Recognizing a surface of methionines and charges on a DjlA-type domain

Exposed methionines offer a binder flexible, nonpolar surface, but when acidic side chains and backbone polar groups lie close by, covering the one risks burying the others without partners. A three-helix minibinder of 94 residues faced this problem on the co-chaperone DjlA N-terminal domain-containing protein of a Myxococcales bacterium.

Target sequence: MTEPKAELTKLLTSIFADGIVDVSEHKALTAYRDHTVLSEADVQQVFTSFLENKFDEAMADGKISVQERLLIANIVRELKFPETAVPVHVRMMLQD

Starting binder: SRRLHEAFKRENGGFVEELRKRRGEKNERIRKLRRLVIGIYMAIDIAFNKLRAAERMGRSEERRARLEELRATLVELFPNFADASTALLRAMAQ

This is the structural model for those sequences.
């Protein structure tokens, strides 16, 4: 993992730590994206990896709760995932 | 679609049920693959349920498009399930 990718991952972890993304966190993400050396493809790769890790954590007991589905859905919405970038099994789980 | 869904559950349901019962797995890769396999299995089950619901819709372009979408989704999910299951079994055999 490159240094800029690691920094973005830390930012996402902080932003989604409590499931509520406030105005200051939106501004922090925008500021990061405005100054990052990462390509759009690299940013999307980090976003997808983050989503997959959060889904993996949610599946820890072989089930996914309403709260966990809402967290995953919030990540998809707040990071503005293109529909095709969301793994198919995750997308199906969010539609349930 | 009901016969295919029932066949899928018959072939794989016992395997997945045993994966759900596992606790305390220390190997991170095996733990993640187990969760992935269970997740894809659940997604397939949801997709089949939605496919049967769409089959009950009145004839329309909406119905046709929905059926096409769900069938395409299943076509993608089946290989993903097979690949994840194979990777898990290989990891467990190490």
């Amino acid at each position: 993992m490159t240094e800029p990718k690691a920094e973005l991952t830390k930012l996402l972890t902080s932003i989604f730590a409590d499931g509520i993304v406030d105005v200051s966190e939106h501004k922090a993400l925008t500021a990061y994206r405005d100054h990052t050396v990462l390509s759009e493809a690299d940013v999307q790769q980090v976003f997808t990896s983050f989503l997959e890790n959060k889904f993996d954590e949610a599946m820890a007991d072989g089930k996914i709760s309403v709260q966990e589905r809402l967290l995953i859905a919030n990540i998809v919405r707040e990071l503005k995932f293109p529909e095709t970038a969301v793994p198919v099994h995750v997308r199906m789980m969010l539609q349930d | 679609s009901r016969r295919l869904h029932e066949a899928f559950k018959r072939e794989n349901g016992g395997f997945v049920e045993e994966l759900r019962k596992r606790r305390g797995e220390k190997n991170e890769r095996i733990r993640k693959l187990r969760r992935l396999v269970i997740g894809i299995y659940m997604a397939i089950d949801i997709a089949f349920n939605k496919l049967r619901a769409a089959e009950r819709m009145g004839r329309s372009e909406e119905r046709r498009a929905r059926l096409e979408e769900l069938r395409a989704t299943l076509v993608e999910l089946f290989p993903n399930f097979a690949d994840a299951s194979t990777a898990l079994l290989r990891a467990m055999a190490q």

Structures and effects on binding alike were computed, and none was measured. Mutated residues always belong to the binder, and the residues they touch to the target. Each variant was made from and compared with the current lead, initially the starting design.

The first variant combined E76S and L77R in the binder's third helix, where Glu76 had rested on the target's Val88, and Leu77 on Val88 and His89. All told, it was predicted to bind far more weakly. No reliable pose emerged, perhaps because a charge was unwelcome on this largely nonpolar patch.

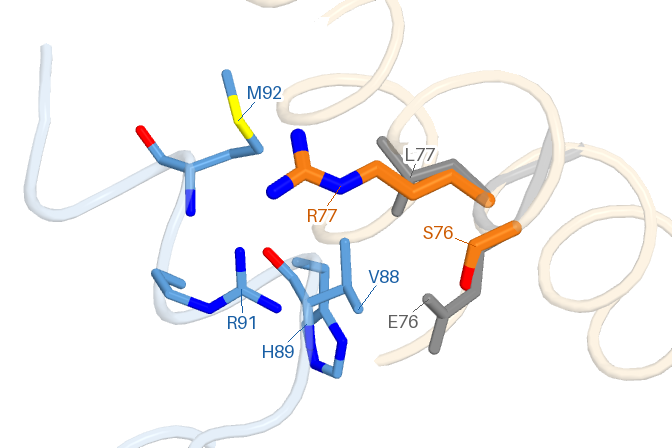
L77R and E76S overlaid on the earlier pose near Val88 and His89, with old side chains gray, new ones orange and target residues blue. Dashes in these pictures mark polar contacts in a single prediction; the text goes by what most predictions agree on, which may be fewer bonds.

N49D altered a residue with no lasting target contact, while T73E replaced one lying against Met92. What the pair produced was much weaker predicted binding. The complex could not be placed with confidence; a carboxylate beside methionine was a plausible, unisolated cause.

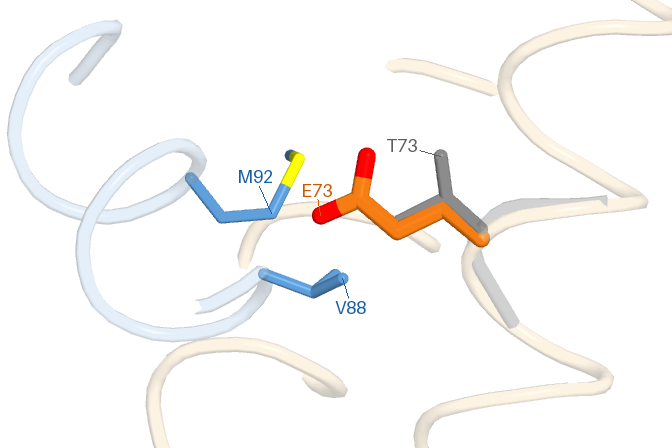
T73E overlaid on the earlier pose beside Val88 and Met92.

M42K was paired with E76S. Met42, in the second helix, had contacted the target's Met59 and Met93, and Glu76 its Val88. The variant lost much of its predicted affinity. It had no dependable pose, and burying lysine's charge between methionines would probably have been costly.

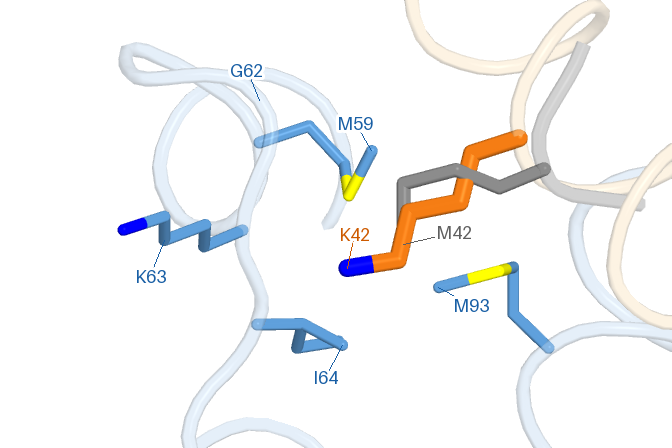
M42K with the target's Met59, Ile64 and Met93.

R35L, L36S and I38L came together. Arg35 had formed a salt bridge with Asp56 and covered Met59 and Ala60; Leu36 had touched His89, and Ile38 Met59 and Gly62. The prediction was a far worse binder. With the pose unresolved, lost polar pairing could not be distinguished from disturbed packing.

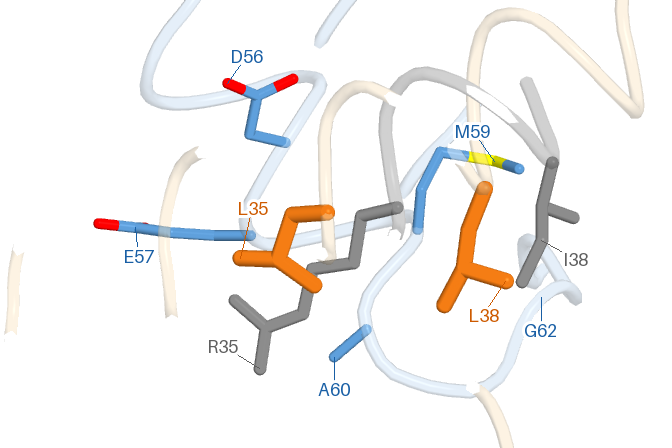
R35L and I38L near Asp56, Met59 and Gly62.

R35E reversed the charge facing Asp56, and A43F enlarged an alanine that sat against His89 and Met92. Predicted affinity decreased sharply relative to the current lead. No trustworthy pose was found, and either repulsion or crowding could have been responsible.

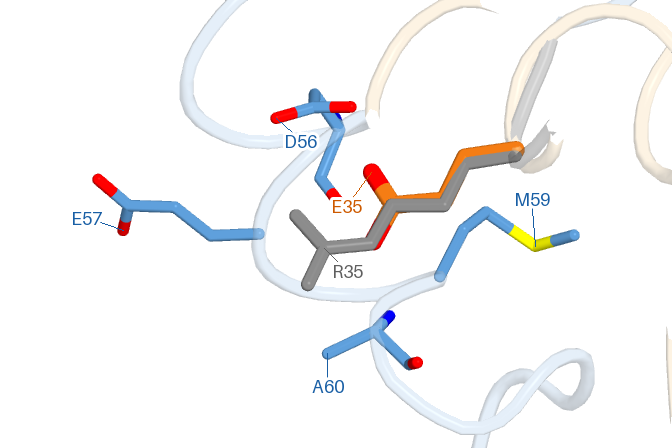
R35E overlaid on the earlier pose near Asp56 and Met59.

L36Y, I46V and L77E changed residues that had touched, respectively, His89; Met92, Met93 and Asp96; and Val88 and His89. Overall, the variant was expected to bind much more weakly. Its placement was uncertain, although a charge at position 77 was again a suspect.

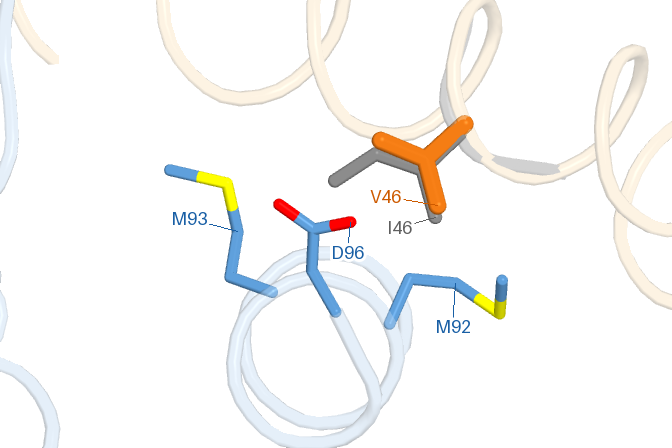
I46V overlaid on the earlier pose beside Met92, Met93 and Asp96.

R34L removed a hydrogen bond to the backbone of Ala60, and came with I40L and L77F, both at residues touching His89, with Leu77 also on Val88. The result was weaker predicted binding. Leu34 made no steady contact, Leu40 moved to Val88, and Phe77 met Val88 and Met92. The binder shifted, its Arg23 gaining a salt bridge to Asp56 while Arg20 lost its hydrogen bond to Gly62 and Lys32 and Arg35 lost their packing on Asp56. Nonpolar character alone apparently did not preserve the fit.

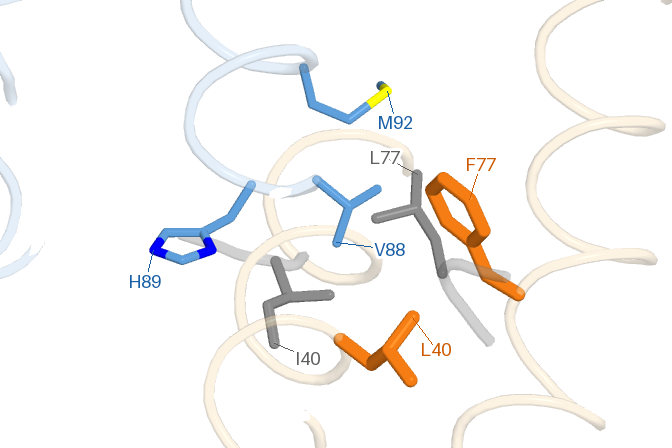
L77F and I40L with Val88, His89 and Met92.

I40R and A43S made two neighbors of His89 polar, Ala43 having also touched Met92. The variant gave up a great deal of predicted affinity. No convincing pose remained, possibly because the new groups shed water without finding adequate partners.

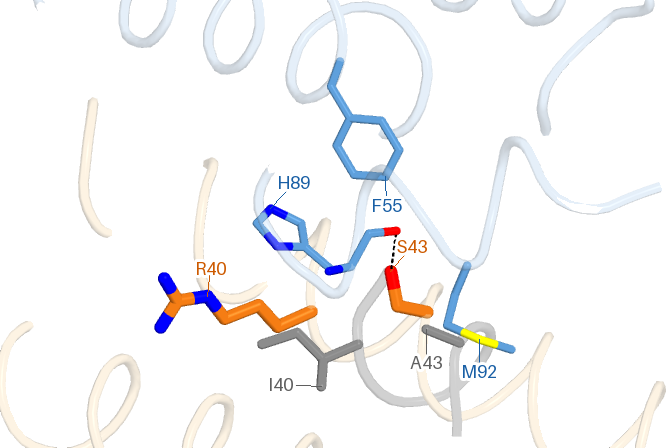
A43S and I40R near Phe55, His89 and Met92.

K50E alone reversed the charge of a residue lying against Gln95. It gave a worse binder in the prediction. Glu50 sat close to the target's Asp96, suggesting repulsion. The binder's Arg66 gained a hydrogen bond to Gln95, but its Thr73 left Met92.

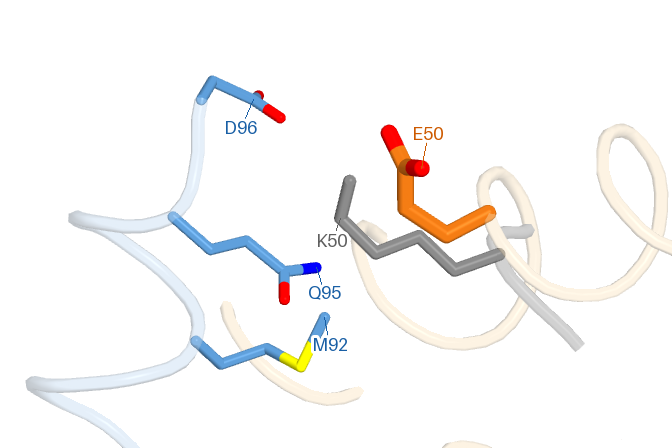
K50E with Met92, Gln95 and Asp96.

L77S, also alone, shortened the leucine covering Val88 and His89. Computed affinity decreased. Serine only grazed Val88, implying that leucine's nonpolar bulk had been useful.

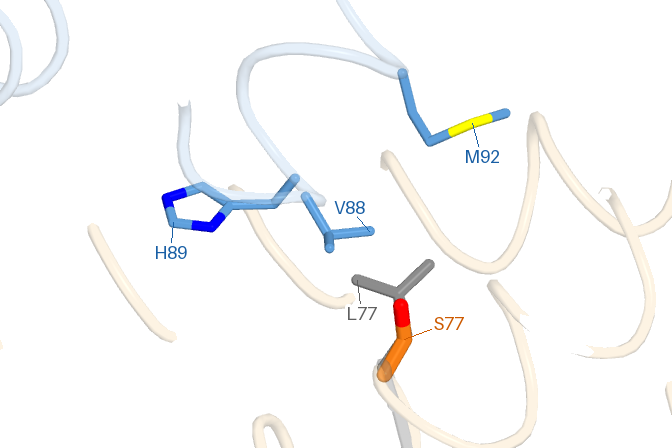
L77S beside Val88, His89 and Met92.

K32R changed a lysine resting on Asp56, alongside R23E and R59E in binder loops without steady target contacts. Taken together, they were predicted to bind more strongly, and this variant became the current lead. Arg32 kept the packing and added a salt bridge to Asp56 and a hydrogen bond to Asn53, although the binder's Arg34 released Ala60. The broad guanidinium group plausibly bridged partners that lysine could not, but the glutamates, still without steady contacts, may also have contributed.

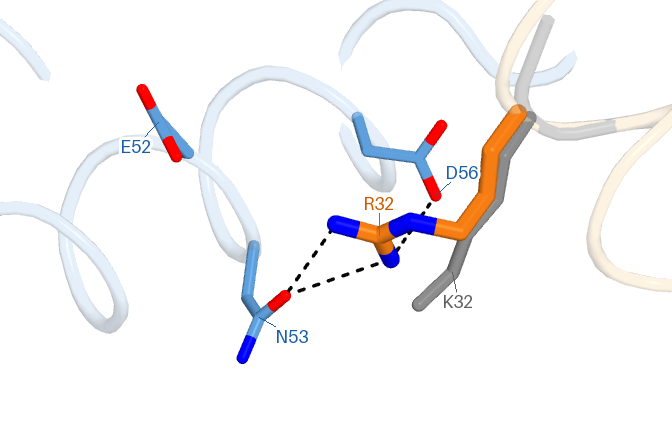
K32R with Glu52, Asn53 and Asp56.

I46K and K50H followed. Ile46 had touched Met92, Met93 and Asp96, while Lys50 had lain on Gln95 and hydrogen-bonded to its backbone. The pair produced tighter predicted binding and was carried forward. Lys46 stayed on both methionines and bonded to the backbones of Met93 and Gln95, despite the target's nearby, like-charged Arg69. His50 lay on Met92 and bonded to the backbone of Asp96. The binder's Ala43 also reached Met93, Arg66 bonded to Gln95, and Leu70 replaced Thr73 on Met92. Lysine's hydrocarbon stem and polar tip seemed suited to this boundary, though neither mutation was tested alone.

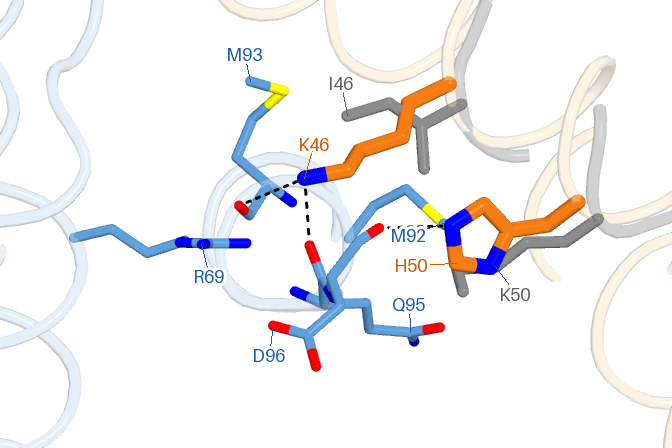
I46K and K50H with Arg69, Met92, Met93, Gln95 and Asp96.

I38P replaced a second-helix isoleucine in contact with Met59. The variant lost substantial predicted affinity. Pro38 made no stable contact, the binder's Arg20 lost Gly62, and Arg35 lost its Asp56 salt bridge and Met59 packing. Proline, lacking a backbone hydrogen to donate, probably distorted the helix.

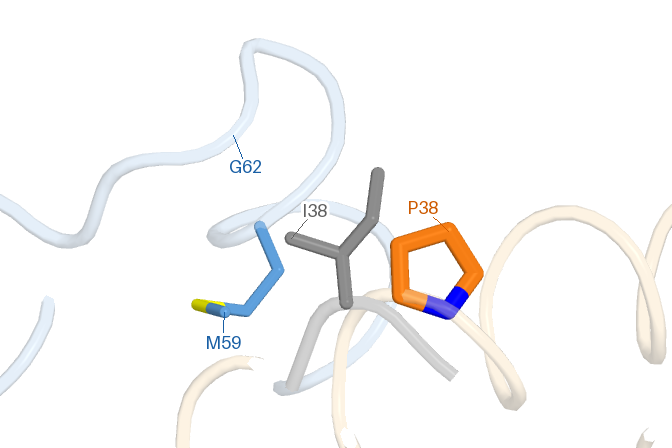
I38P beside Met59 and Gly62.

R20Q, L36K and G39P were combined. Arg20, in the first helix, had bonded to the Gly62 backbone, Leu36 had touched His89, and Gly39 had brushed Phe55, Met59, His89 and Met93. The forecast was a much worse binder. No credible pose survived; proline in so confined a helical position was one likely cause among several.

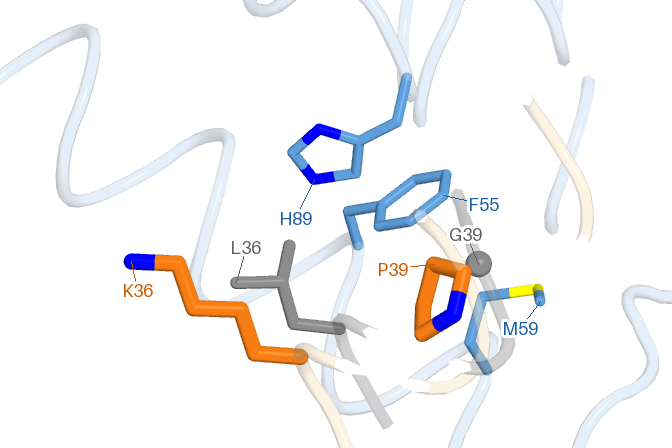
G39P and L36K near Phe55, Met59 and His89.

R35N shortened the arginine that had paired with Asp56 and lain across Met59 and Ala60. Predicted affinity increased, making this variant the current lead. Asn35 hydrogen-bonded to both the side chain and backbone of Asp56 while still touching Met59. The binder's Arg34 regained Ala60 and Thr73 regained Met92, whereas His50 lost its bond to Asp96. With Arg32 already supplying a charge, a compact amide apparently fitted better, offering hydrogen bonds that the earlier leucine and glutamate could not donate.

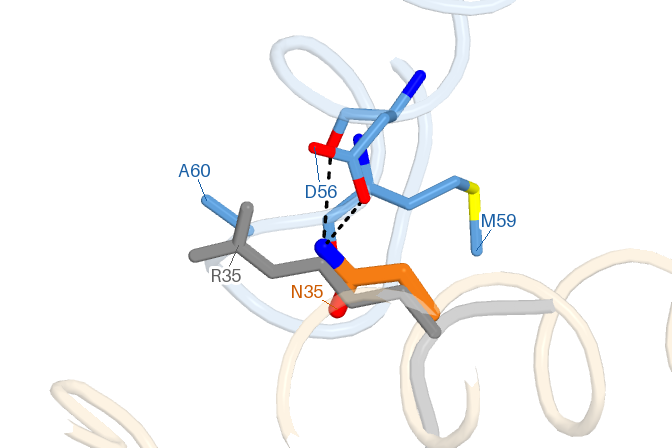
R35N with Asp56, Met59 and Ala60.

E23K reversed the charge of a loop residue that now rested on Asp61. All told, the variant was predicted to bind about the same, and Glu23 was retained. Lys23 made the same contact, suggesting that charge mattered little at this edge.

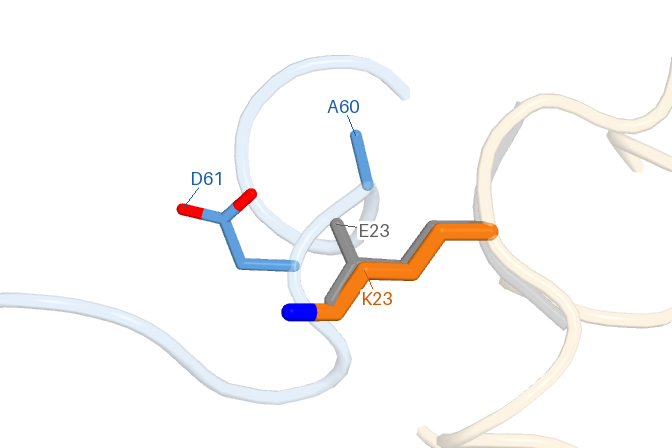
E23K beside Ala60 and Asp61.

A43S and H50G changed an alanine touching His89, Met92 and Met93 and a histidine touching Met92. They produced far weaker predicted binding. Ser43 bonded to the His89 backbone but no longer reached Met93, and Gly50 had no steady contact. The binder also lost Arg32's packing on Asp56, Lys46's bond to Met93 and Arg66's to Gln95. The new hydrogen bond seemingly could not repay the lost contacts.

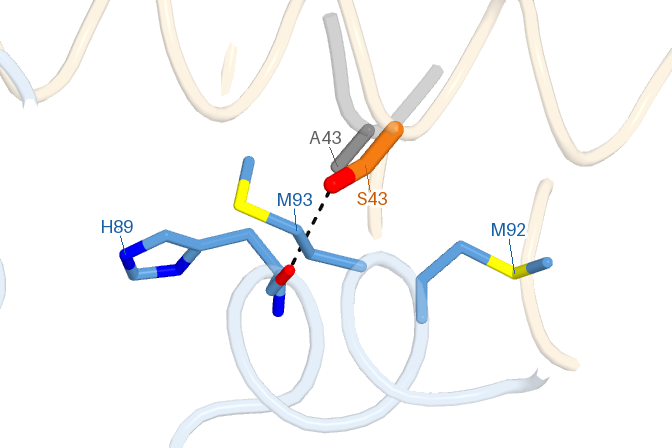
A43S with His89, Met92 and Met93.

N35W, M42W and A43W placed tryptophans where the binder had met Asp56 and Met59; Met59 and Met93; and His89, Met92 and Met93, respectively. The variant shed much of its modelled affinity. It could not be docked reliably, most likely for lack of room.

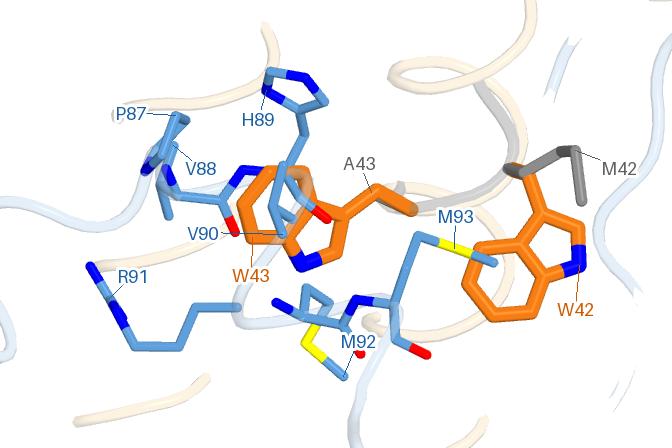
A43W and M42W overlaid on the earlier pose near His89, Met92 and Met93.

I38N and M42I altered two residues on Met59, Ile38 also touching Gly62 and Met42 also Met93. The predicted result was a far worse binder. Asn38 kept its contacts and bonded to the Gly62 backbone, but Ile42 reached only Met93. The binder's Arg20, Arg34 and Ala43 lost Gly62, Ala60 and Met93, respectively, and its Glu28 approached the like-charged Asp56, although His50 gained bonds to Gln95 and Asp96. A less complete nonpolar cover over Met59 may have unsettled the interface.

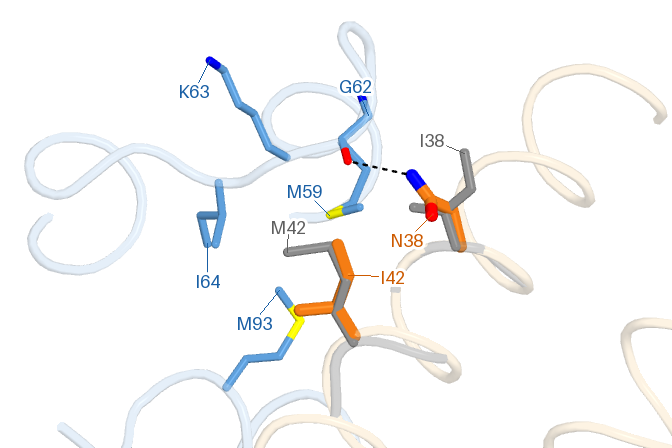
M42I and I38N with Met59, Gly62 and Met93.

The best design carried R23E, K32R, R35N, I46K, K50H and R59E. It was predicted to bind far better than the starting design, with a confidently modelled interface.

Final binder: SRRLHEAFKRENGGFVEELRKREGEKNERIRRLRNLVIGIYMAIDKAFNHLRAAERMGESEERRARLEELRATLVELFPNFADASTALLRAMAQ

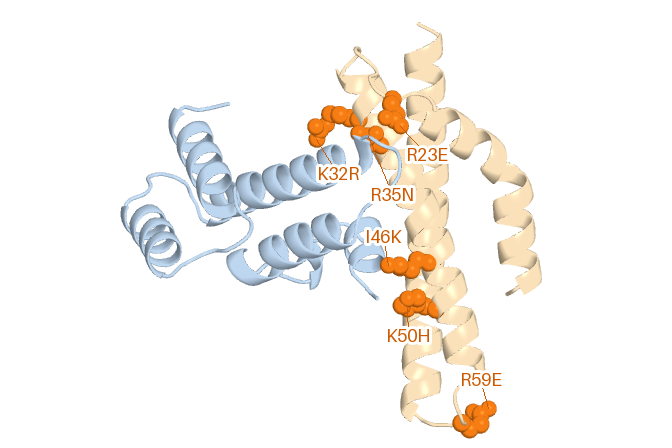
The final complex, with the target pale blue, the binder pale orange and side chains differing from the start as orange spheres.

For this target, the predictions favored a closely fitted nonpolar center presented by an unbroken second helix. The binder's Ile38 and Met42 covered the target's Met59, Met42 also reached Met93, and small Ala43 fitted against His89, Met92 and Met93. Leu36, Ile40 and Leu77 covered His89, with Leu77 extending to Val88. Several of these preferences rested only on combined mutations.

At the margins, the predictions favored hydrogen-bond donors of suitable reach: Arg32 and Asn35 for the target's Asp56, Arg20 and Arg34 for the backbone at Gly62 and Ala60, and Lys46 with His50 where the methionines gave way to the chain's end. Position 23 accepted either charge. The predictions disfavored proline in the second helix, bulky aromatics in the center, charged or small polar replacements for its nonpolar residues, and acidic side chains facing Asp56 or Asp96.